# Fitting a helical minibinder to a RepB replication initiator

A lone phenylalanine sat among the leucines at one end of the binding site on the target, a RepB family plasmid replication initiator protein from Gammaproteobacteria. From there, a largely nonpolar surface ran across neighboring helices to the end of the chain.

Target sequence: MFNEHLPPLLYQLKQFIKYNLEHVKSFKNKYSMRVYEWLLKELTQRKTNKANVKISIDDFKFMLMLENNYHEYKLLNHWVLKPIAKDLNTYSNMNISIEKYGRPADSLVFQCELENQ

The starting minibinder, 75 residues long, laid two helices across this surface.

Starting sequence: SEEERRRLERDSRLIIASARELQRYRRAGRFTAEMRGLSEGAILAAMILQVMVSNSRLRRQLAREASKLKAMLAQ

In silico complex, binder last:
């Protein structure tokens, strides 16, 4: 009766999520989870825990549904990029830095590393 | 470290087995709102573990189960 909501294996899963993934629920910026998932996928495809991931600013904004926002890099950096980096560096097992690339700037390079814990 | 490798493999096996159980509950029509949340957590865990675990068989199993859970939740 007392555990009729979750069988034992799923209770173990619940505890695993609580102890190992709870911190990502603290993300303050709404784009942070999407970027975190994107970078995890990139690391998986490259079979590495450390990479420099390049994406065009247009593609990055498209991924986040920001096509019509932040038309100047200064605004994108202030309102989107810096808050994302703060979230990932503070509340996740991934360390990132973000650099603009190109003359004039048309791309971003995400330097990322997943921590061994 | 060997201890860390063993932990990552144990965690991977937990995620794989849990994903299969969630899929079984979905097929049986016993899938709850809590299980939807657990499925979302399991997908994230599988994505992280695919990066961290060195065992290629476990990586492939994690990828397969994560894909199945994503498809299951999209229905």
């Amino acid at each position: 009766m007392f555990n009729e909501h979750l069988p034992p294996l799923l209770y173990q899963l619940k505890q695993f999520i609580k102890y190992n993934l709870e911190h990502v629920k603290s993300f303050k910026n709404k784009y942070s989870m999407r970027v975190y998932e994107w970078l995890l996928k990139e690391l998986t495809q490259r079979k590495t825990n450390k990479a420099n991931v390049k994406i065009s600013i247009d593609d990055f904004k498209f991924m986040l549904m920001l096509e019509n926002n932040y038309h100047e890099y200064k605004l994108l950096n202030h309102w989107v990029l810096k808050p994302i980096a703060k979230d990932l560096n503070t509340y996740s097992n991934m360390n990132i830095s973000i650099e603009k690339y190109g003359r004039p700037a048309d791309s971003l390079v995400f330097q990322c590393e997943l921590e061994n814990q | 470290s060997e201890e860390e490798r063993r932990r990552l493999e144990r965690d991977s096996r937990l995620i794989i087995a849990s994903a299969r159980e969630l899929q079984r509950y979905r097929r049986a029509g016993r899938f709850t709102a809590e299980m939807r949340g657990l499925s979302e957590g399991a997908i994230l865990a599988a994505m992280i573990l695919q990066v961290m675990v060195s065992n290629s068989r476990l990586r492939r199993q994690l990828a397969r189960e994560a894909s199945k859970l994503k498809a299951m939740l999209a229905q």

All structures and changes in binding described here were computed, and none was measured. Each variant was made from the working design, the highest-ranked sequence up to that point, and compared with it. Replacements always refer to the binder.

## D11F + L14F

In the binder's first helix, D11 lay against target F16, while L14 touched target Q12 and F16. Both became phenylalanine. The variant ranked far lower, and no reliable complex could be modelled. Two new rings a helical turn apart may have crowded each other, although their effects could not be separated.

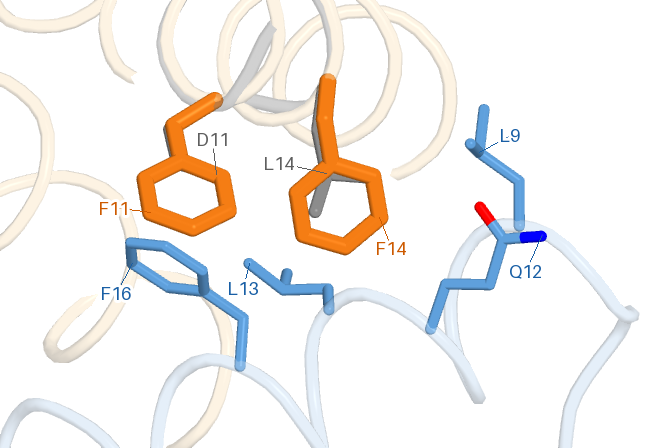
D11F + L14F is overlaid on the earlier pose, with old side chains gray, new ones orange, and target L9, Q12, L13 and F16 blue. The close-ups each come from a single predicted structure, whose polar contacts are dashed; the description keeps to bonds found in a majority of the models.

## E34V

Binder E34, in the second helix, touched target L6 and formed a salt bridge with target K14. Replacing it with valine greatly reduced predicted binding and left the binder's placement uncertain. Valine is short, uncharged and less suited to a helix, so the lost reach and charge pairing were plausible causes.

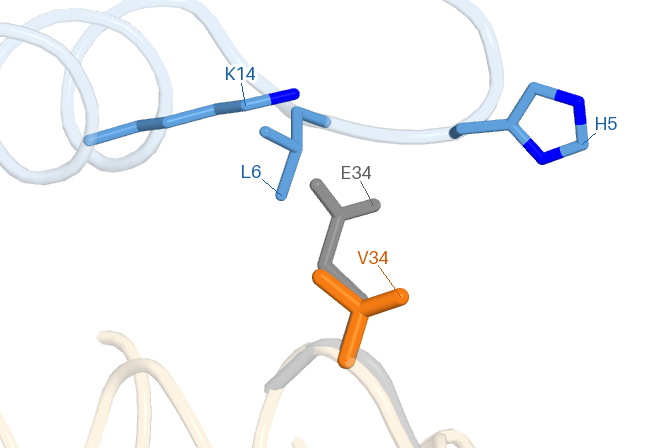
E34V is superimposed on the earlier pose beside target H5, L6 and K14.

## L44I

Binder L44 rested on target L21 and Y36 from the middle of the second helix. With its isomer isoleucine in that position, the design ranked lower. I44 kept target L21 but exchanged Y36 for M33. Moving the branch closer to the backbone probably spoiled the fit against the tyrosine ring.

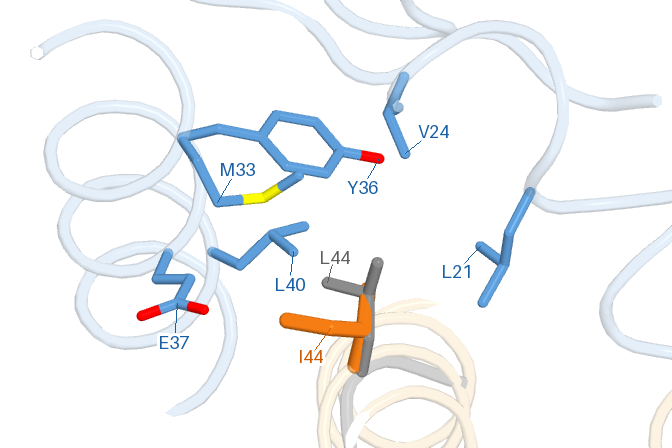
L44I is shown among target L21, M33 and Y36.

## E21R + E34D + M47R

These replacements altered binder E21, which touched target L9 and L10; binder E34, the partner of target K14; and binder M47, which lay on target E37 and L40. Together they were predicted to impair binding.

The binder shifted. R21 kept the same neighbors, but the shorter D34 had no lasting contact. R47 formed a salt bridge with target E37 while leaving L40, and nearby binder residues lost contacts with target L40, L43 and T44. The new charge pair and some packing gained elsewhere apparently did not repay these losses.

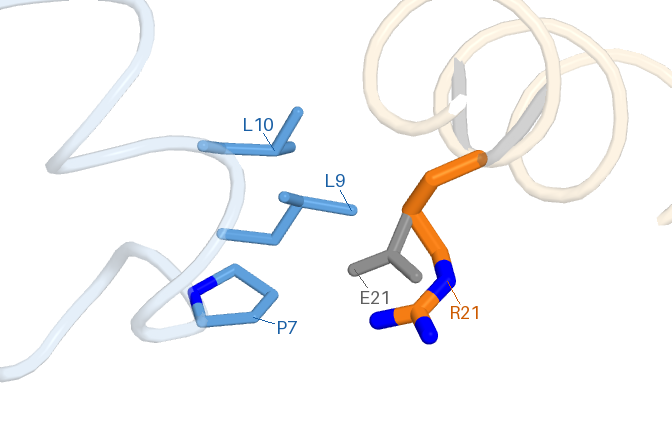
E21R appears near target P7, L9 and L10, with the old binder laid onto the new pose.

## S18T + L44Q + V51S

Binder S18 touched target L13, binder L44 met target L21 and Y36, and binder V51 nestled among target L43, T44, N49 and L114. Changing them to threonine, glutamine and serine sharply reduced predicted binding. No dependable pose emerged, perhaps because two nonpolar contact residues had become polar, and polar groups are costly to bury without partners.

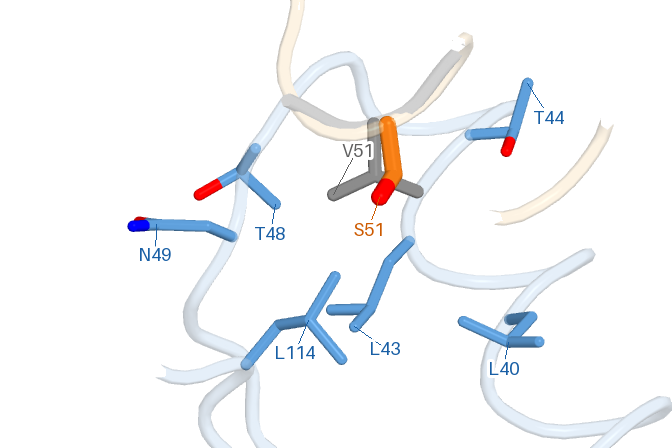
V51S is overlaid on the earlier pose among target L43, T44, N49 and L114.

## L22Y + V51L + M52E

Tyrosine replaced binder L22, which touched target L10. Leucine replaced V51 in its hollow beside target L43, and glutamate replaced M52, which lay on target L114 and N116. This combination ranked far lower and could not be docked with confidence. Extra bulk or a charge beside a leucine might each have contributed.

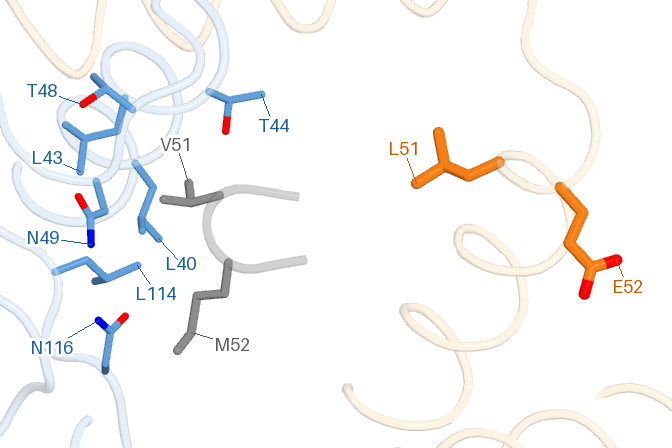
V51L + M52E is placed on the earlier pose near target L43, T44, L114 and N116.

## R7D

Binder R7, early in the first helix, had no persistent contact with the target. Reversing its charge with aspartate reduced predicted binding. D7 made no lasting contact either, so the contacts did not explain the result. The starting sequence remained the working design.

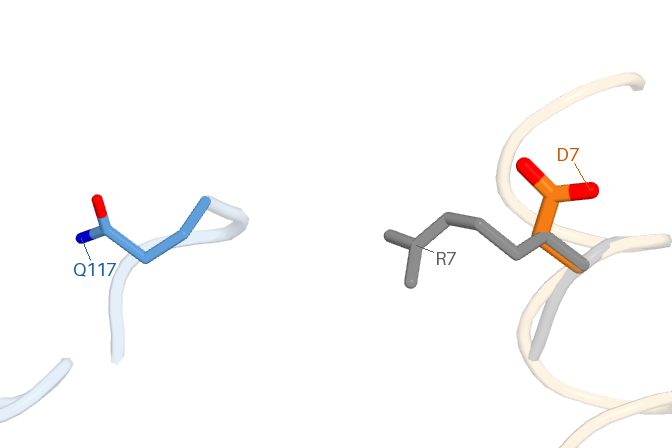
R7D is shown with target Q117.

## M52Q

Binder M52, resting against target L114 and N116, was changed to glutamine. Predicted binding improved, and this variant became the working design. Q52 gave up the methionine's packing and formed a hydrogen bond to the backbone of target E115. A neutral amide of similar length probably suited this partly polar edge of the site.

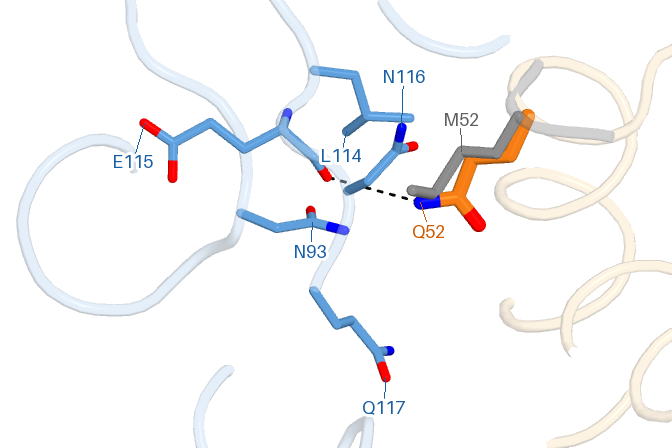
M52Q appears beside target L114, E115 and N116.

## L8H + L14F

Histidine replaced binder L8, which had no regular target partner, and phenylalanine replaced L14, which touched target Q12 and F16. The pair ranked higher, and both replacements were carried forward.

F14 retained those neighbors and also reached target L9 and L13, whereas H8 only grazed target N116 and Q117. Binder V51 gained target L40, although binder A17 drew away from target L9 and the hydrogen bond from binder Q52 disappeared. The ring's broader coverage was the likeliest benefit, but it was not tested alone. Its acceptance here suggested that the trouble with D11F + L14F had involved D11F or the pairing of rings.

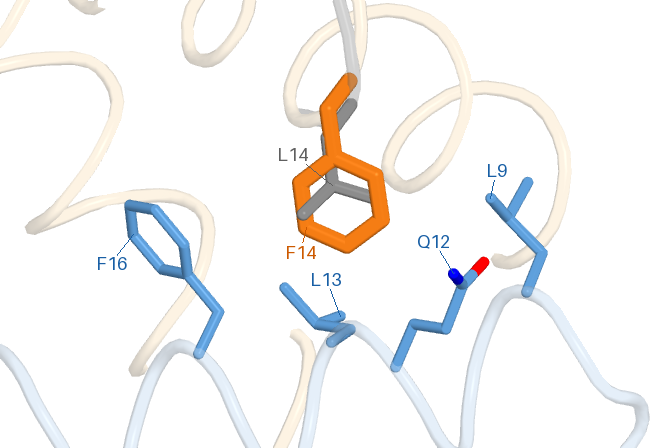
L14F is shown against target L9, Q12, L13 and F16.

## D11Q + S18A + S54G

Binder D11 lay on target F16, binder S18 touched target L13, and S54 sat in a binder loop without a steady partner. Their replacement by glutamine, alanine and glycine was predicted to improve binding, and all three entered the working design.

Q11 and A18 kept the same partners, G54 made no lasting contact, and binder Y25 gained target L10. Removing a charge beside an aromatic ring and a hydroxyl beside a leucine may have made burial easier. Glutamine and alanine also favor helices more than the residues they replaced. No single replacement could be credited.

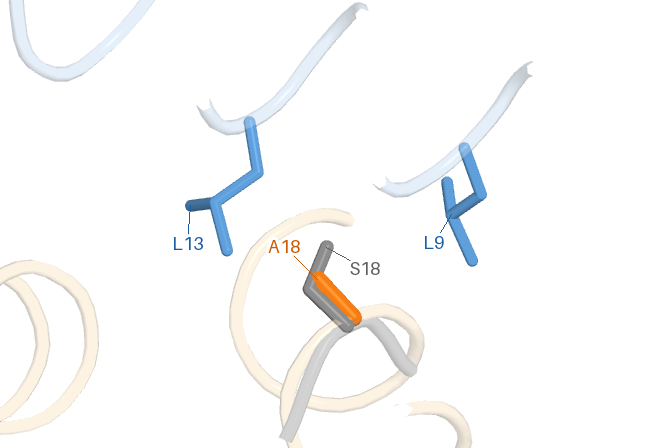
S18A is shown next to target L9 and L13.

## F14L + M47L

Binder F14 spanned target L9, Q12, L13 and F16, while binder M47 lay along target E37, L40 and K41. When both became leucine, predicted binding fell steeply. L14 lost target L9 and L13, whereas L47 kept the methionine's neighbors. New contacts from binder A17 and A45 seemingly could not make up for the missing ring, and branching at position 47 may have added a cost.

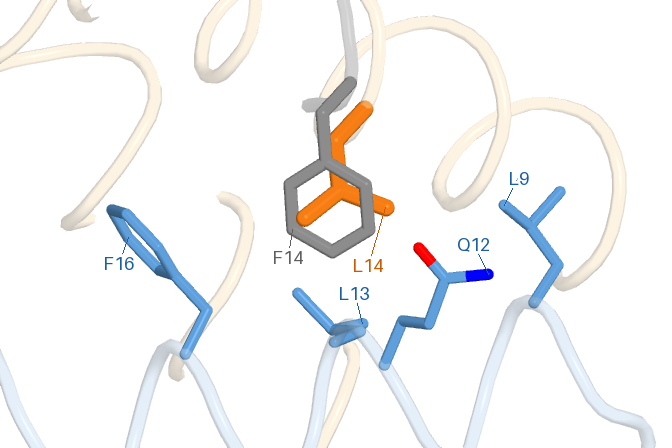
F14L appears among target L9, Q12, L13 and F16.

## F14P + E21V + L22F

This variant changed three residues of the first helix: F14 on the patch around target L13, E21 against target L9 and L10, and L22 against target L10. It ranked far lower, with no trustworthy bound arrangement. Proline was a natural suspect because it interrupts a helix's backbone hydrogen bonds, though the other replacements could also have mattered.

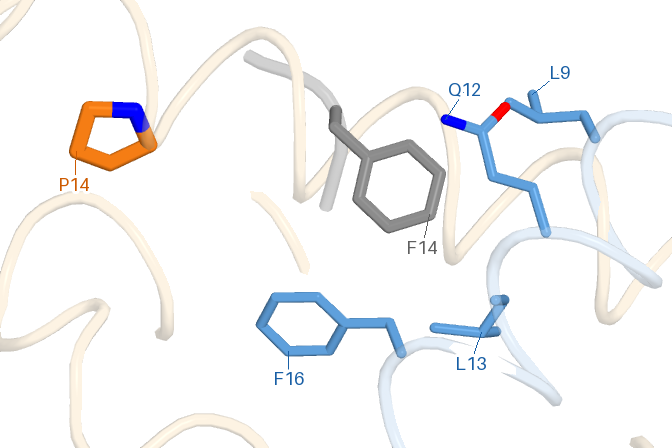
F14P is overlaid on the earlier pose with target L9, Q12, L13 and F16.

## V51I

Binder V51 was now surrounded by target L40, L43, T44, N49 and L114. Isoleucine enlarged it by one methylene group. Predicted binding was greatly reduced. I51 lost target L40 but kept the rest, and the backbone of binder M47 gained a hydrogen bond to target T44. These modest changes did not readily explain so large a penalty, but the hollow may have had little room beyond valine.

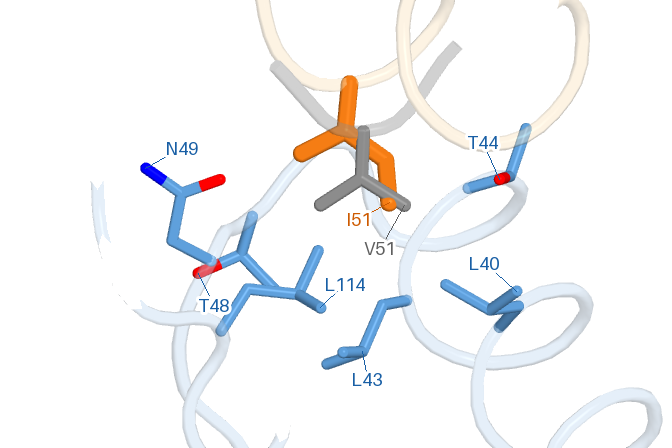
V51I is shown among target L40, L43, T44, N49 and L114.

## Q11D + F14L

Binder Q11, on target F16, and binder F14, stretching from target F16 to L9, were returned to their starting identities. The reversion ranked lower. D11 still touched target F16, but L14 no longer reached target L9 or L13. Binder A17 regained target L9, while binder Y25 lost target L10. This again suggested a role for the ring, and the milder decline hinted that M47L had contributed to the result of F14L + M47L.

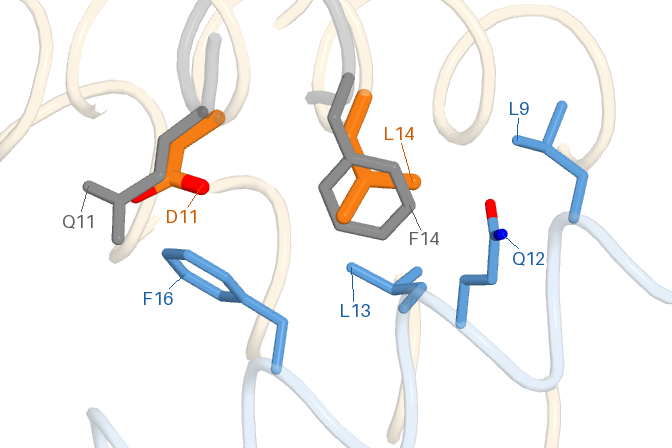
Q11D + F14L is shown facing target L9, Q12, L13 and F16.

## A17V + M47K

Valine replaced binder A17, which only brushed target L9, and lysine replaced M47, which contacted target E37, L40 and K41. The pair was predicted to impair binding severely.

V17 settled against target L9, but K47 retained only target E37. Binder L44 and Q50 lost target Y36 and T44, respectively, and binder R7 lost a hydrogen bond that it made to the backbone of target Q117 in the working design. As with arginine, a positive charge at position 47 seemed a poor trade for packing against target L40, though neither was tested alone.

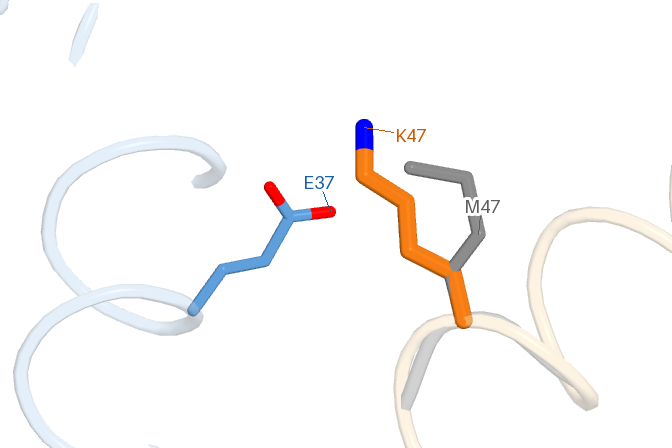
M47K appears beside target E37, with the old binder laid onto the new pose.

## G41N + V51I

Binder G41, in glancing contact with target I17 and L21, became asparagine, while V51 in its hollow became isoleucine. The variant ranked far below the working design. N41 reached target I17 and I51 kept all the valine's neighbors, but binder Y25 lost target L10. V51I had been costly alone and could have accounted for the outcome, leaving the effect of G41N unclear.

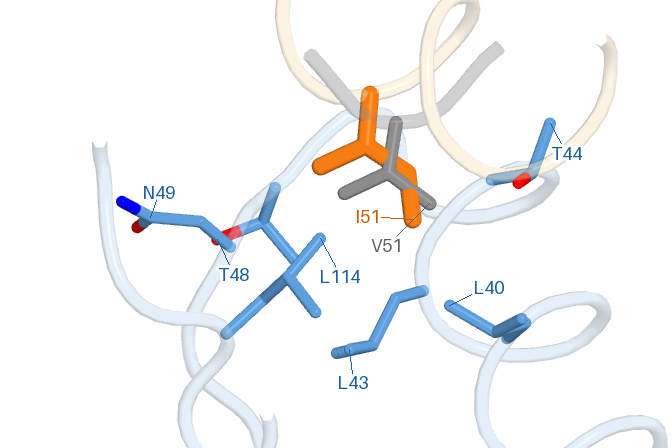
V51I is drawn with target L40, L43, T44, N49 and L114.

## E4Y + F14Y + M47F

Aromatic replacements were made at binder E4, which skimmed target N116; at F14, on the patch around target L13; and at M47, along target E37, L40 and K41. Predicted binding dropped sharply, and the binder had no well-defined placement. A hydroxyl facing the leucines or a rigid ring in place of flexible methionine might have disturbed the fit.

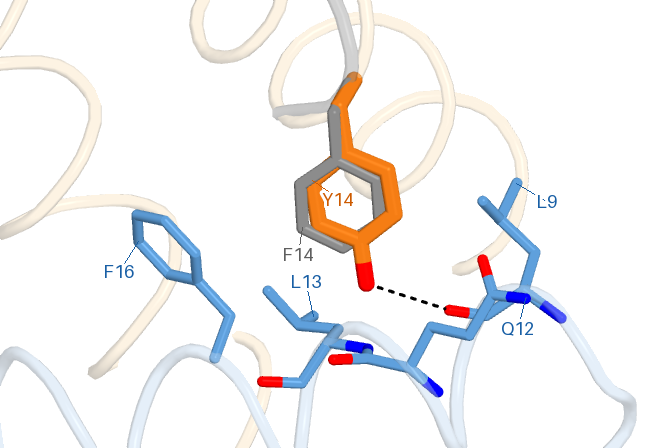
F14Y is shown near target L9, Q12, L13 and F16.

## I48Y

Binder I48 sat against target Y36 and L40. Tyrosine at this position ranked far lower and yielded no convincing complex. Its long, polar-tipped ring probably could not fit the space occupied by the compact isoleucine.

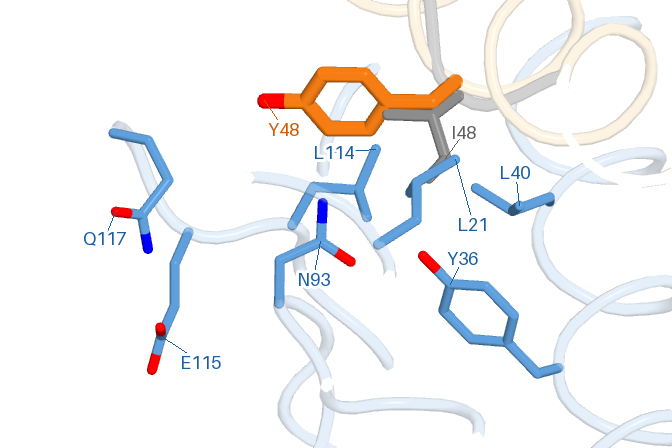
I48Y appears with target L21, Y36, L40 and L114.

## E4I + I15V + L44I

Binder E4 lightly touched target N116, binder I15 lay on target F16, and binder L44 met target L21 and Y36. With isoleucine, valine and isoleucine in their places, predicted binding was much reduced.

I4 merely brushed target Q117, the shorter V15 nearly lost target F16, and I44 again exchanged target Y36 for M33. Binder R59 also came near the like-charged target K47. Poorer packing against both aromatic residues was a plausible cause, perhaps compounded by repulsion.

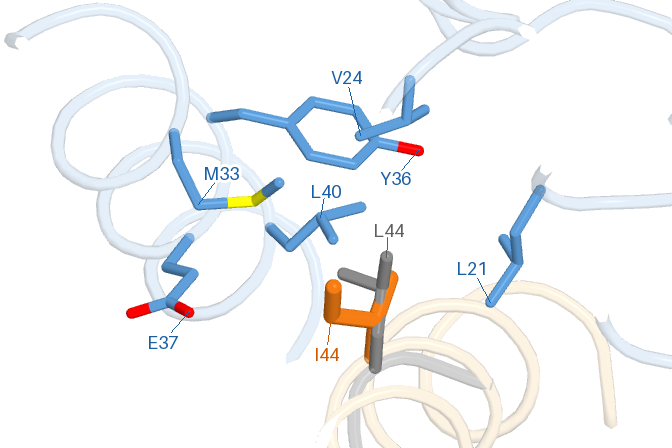
L44I is drawn beside target L21, M33 and Y36.

## L8H + D11Q + L14F + S18A + M52Q + S54G

The best design overall combined M52Q, L8H + L14F and D11Q + S18A + S54G. It ranked far higher than the start, and its interface was modelled with confidence.

Final sequence: SEEERRRHERQSRFIIAAARELQRYRRAGRFTAEMRGLSEGAILAAMILQVQVGNSRLRRQLAREASKLKAMLAQ

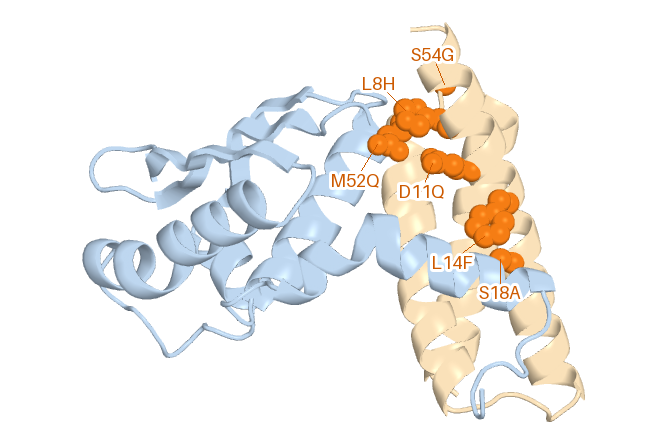
The final complex is shown with the target pale blue, the binder pale orange, and side chains that differ from the start as orange spheres.

## What the target favored

On the binder's first helix, the predictions favored broad, uncharged coverage of target L9, L13 and F16. This came from phenylalanine at binder position 14, flanked by Q11, I15 and a small A18, although the evidence for each came from combined replacements. Binder E21, L22, Y25, M35 and L38 covered the adjoining surface around target L6 and L10.

On the second helix, they favored glutamate at position 34, long enough to reach target K14, and closely fitted nonpolar side chains: leucine at 44 against target Y36, flexible methionine at 47 and isoleucine at 48 against target L40, and valine at 51 in the hollow by target L43 and L114. At the rim, glutamine was preferred to methionine at binder position 52.

The predictions argued against extra bulk at binder positions 48 and 51, isoleucine at 44, a shorter side chain at 34 and aspartate at 7. Less directly, they disfavored a positive charge at 47 and proline within the first helix. In the nonpolar center of this interface, even replacements as conservative as L44I and V51I reduced predicted binding, so shape appeared to matter as much as hydrophobicity.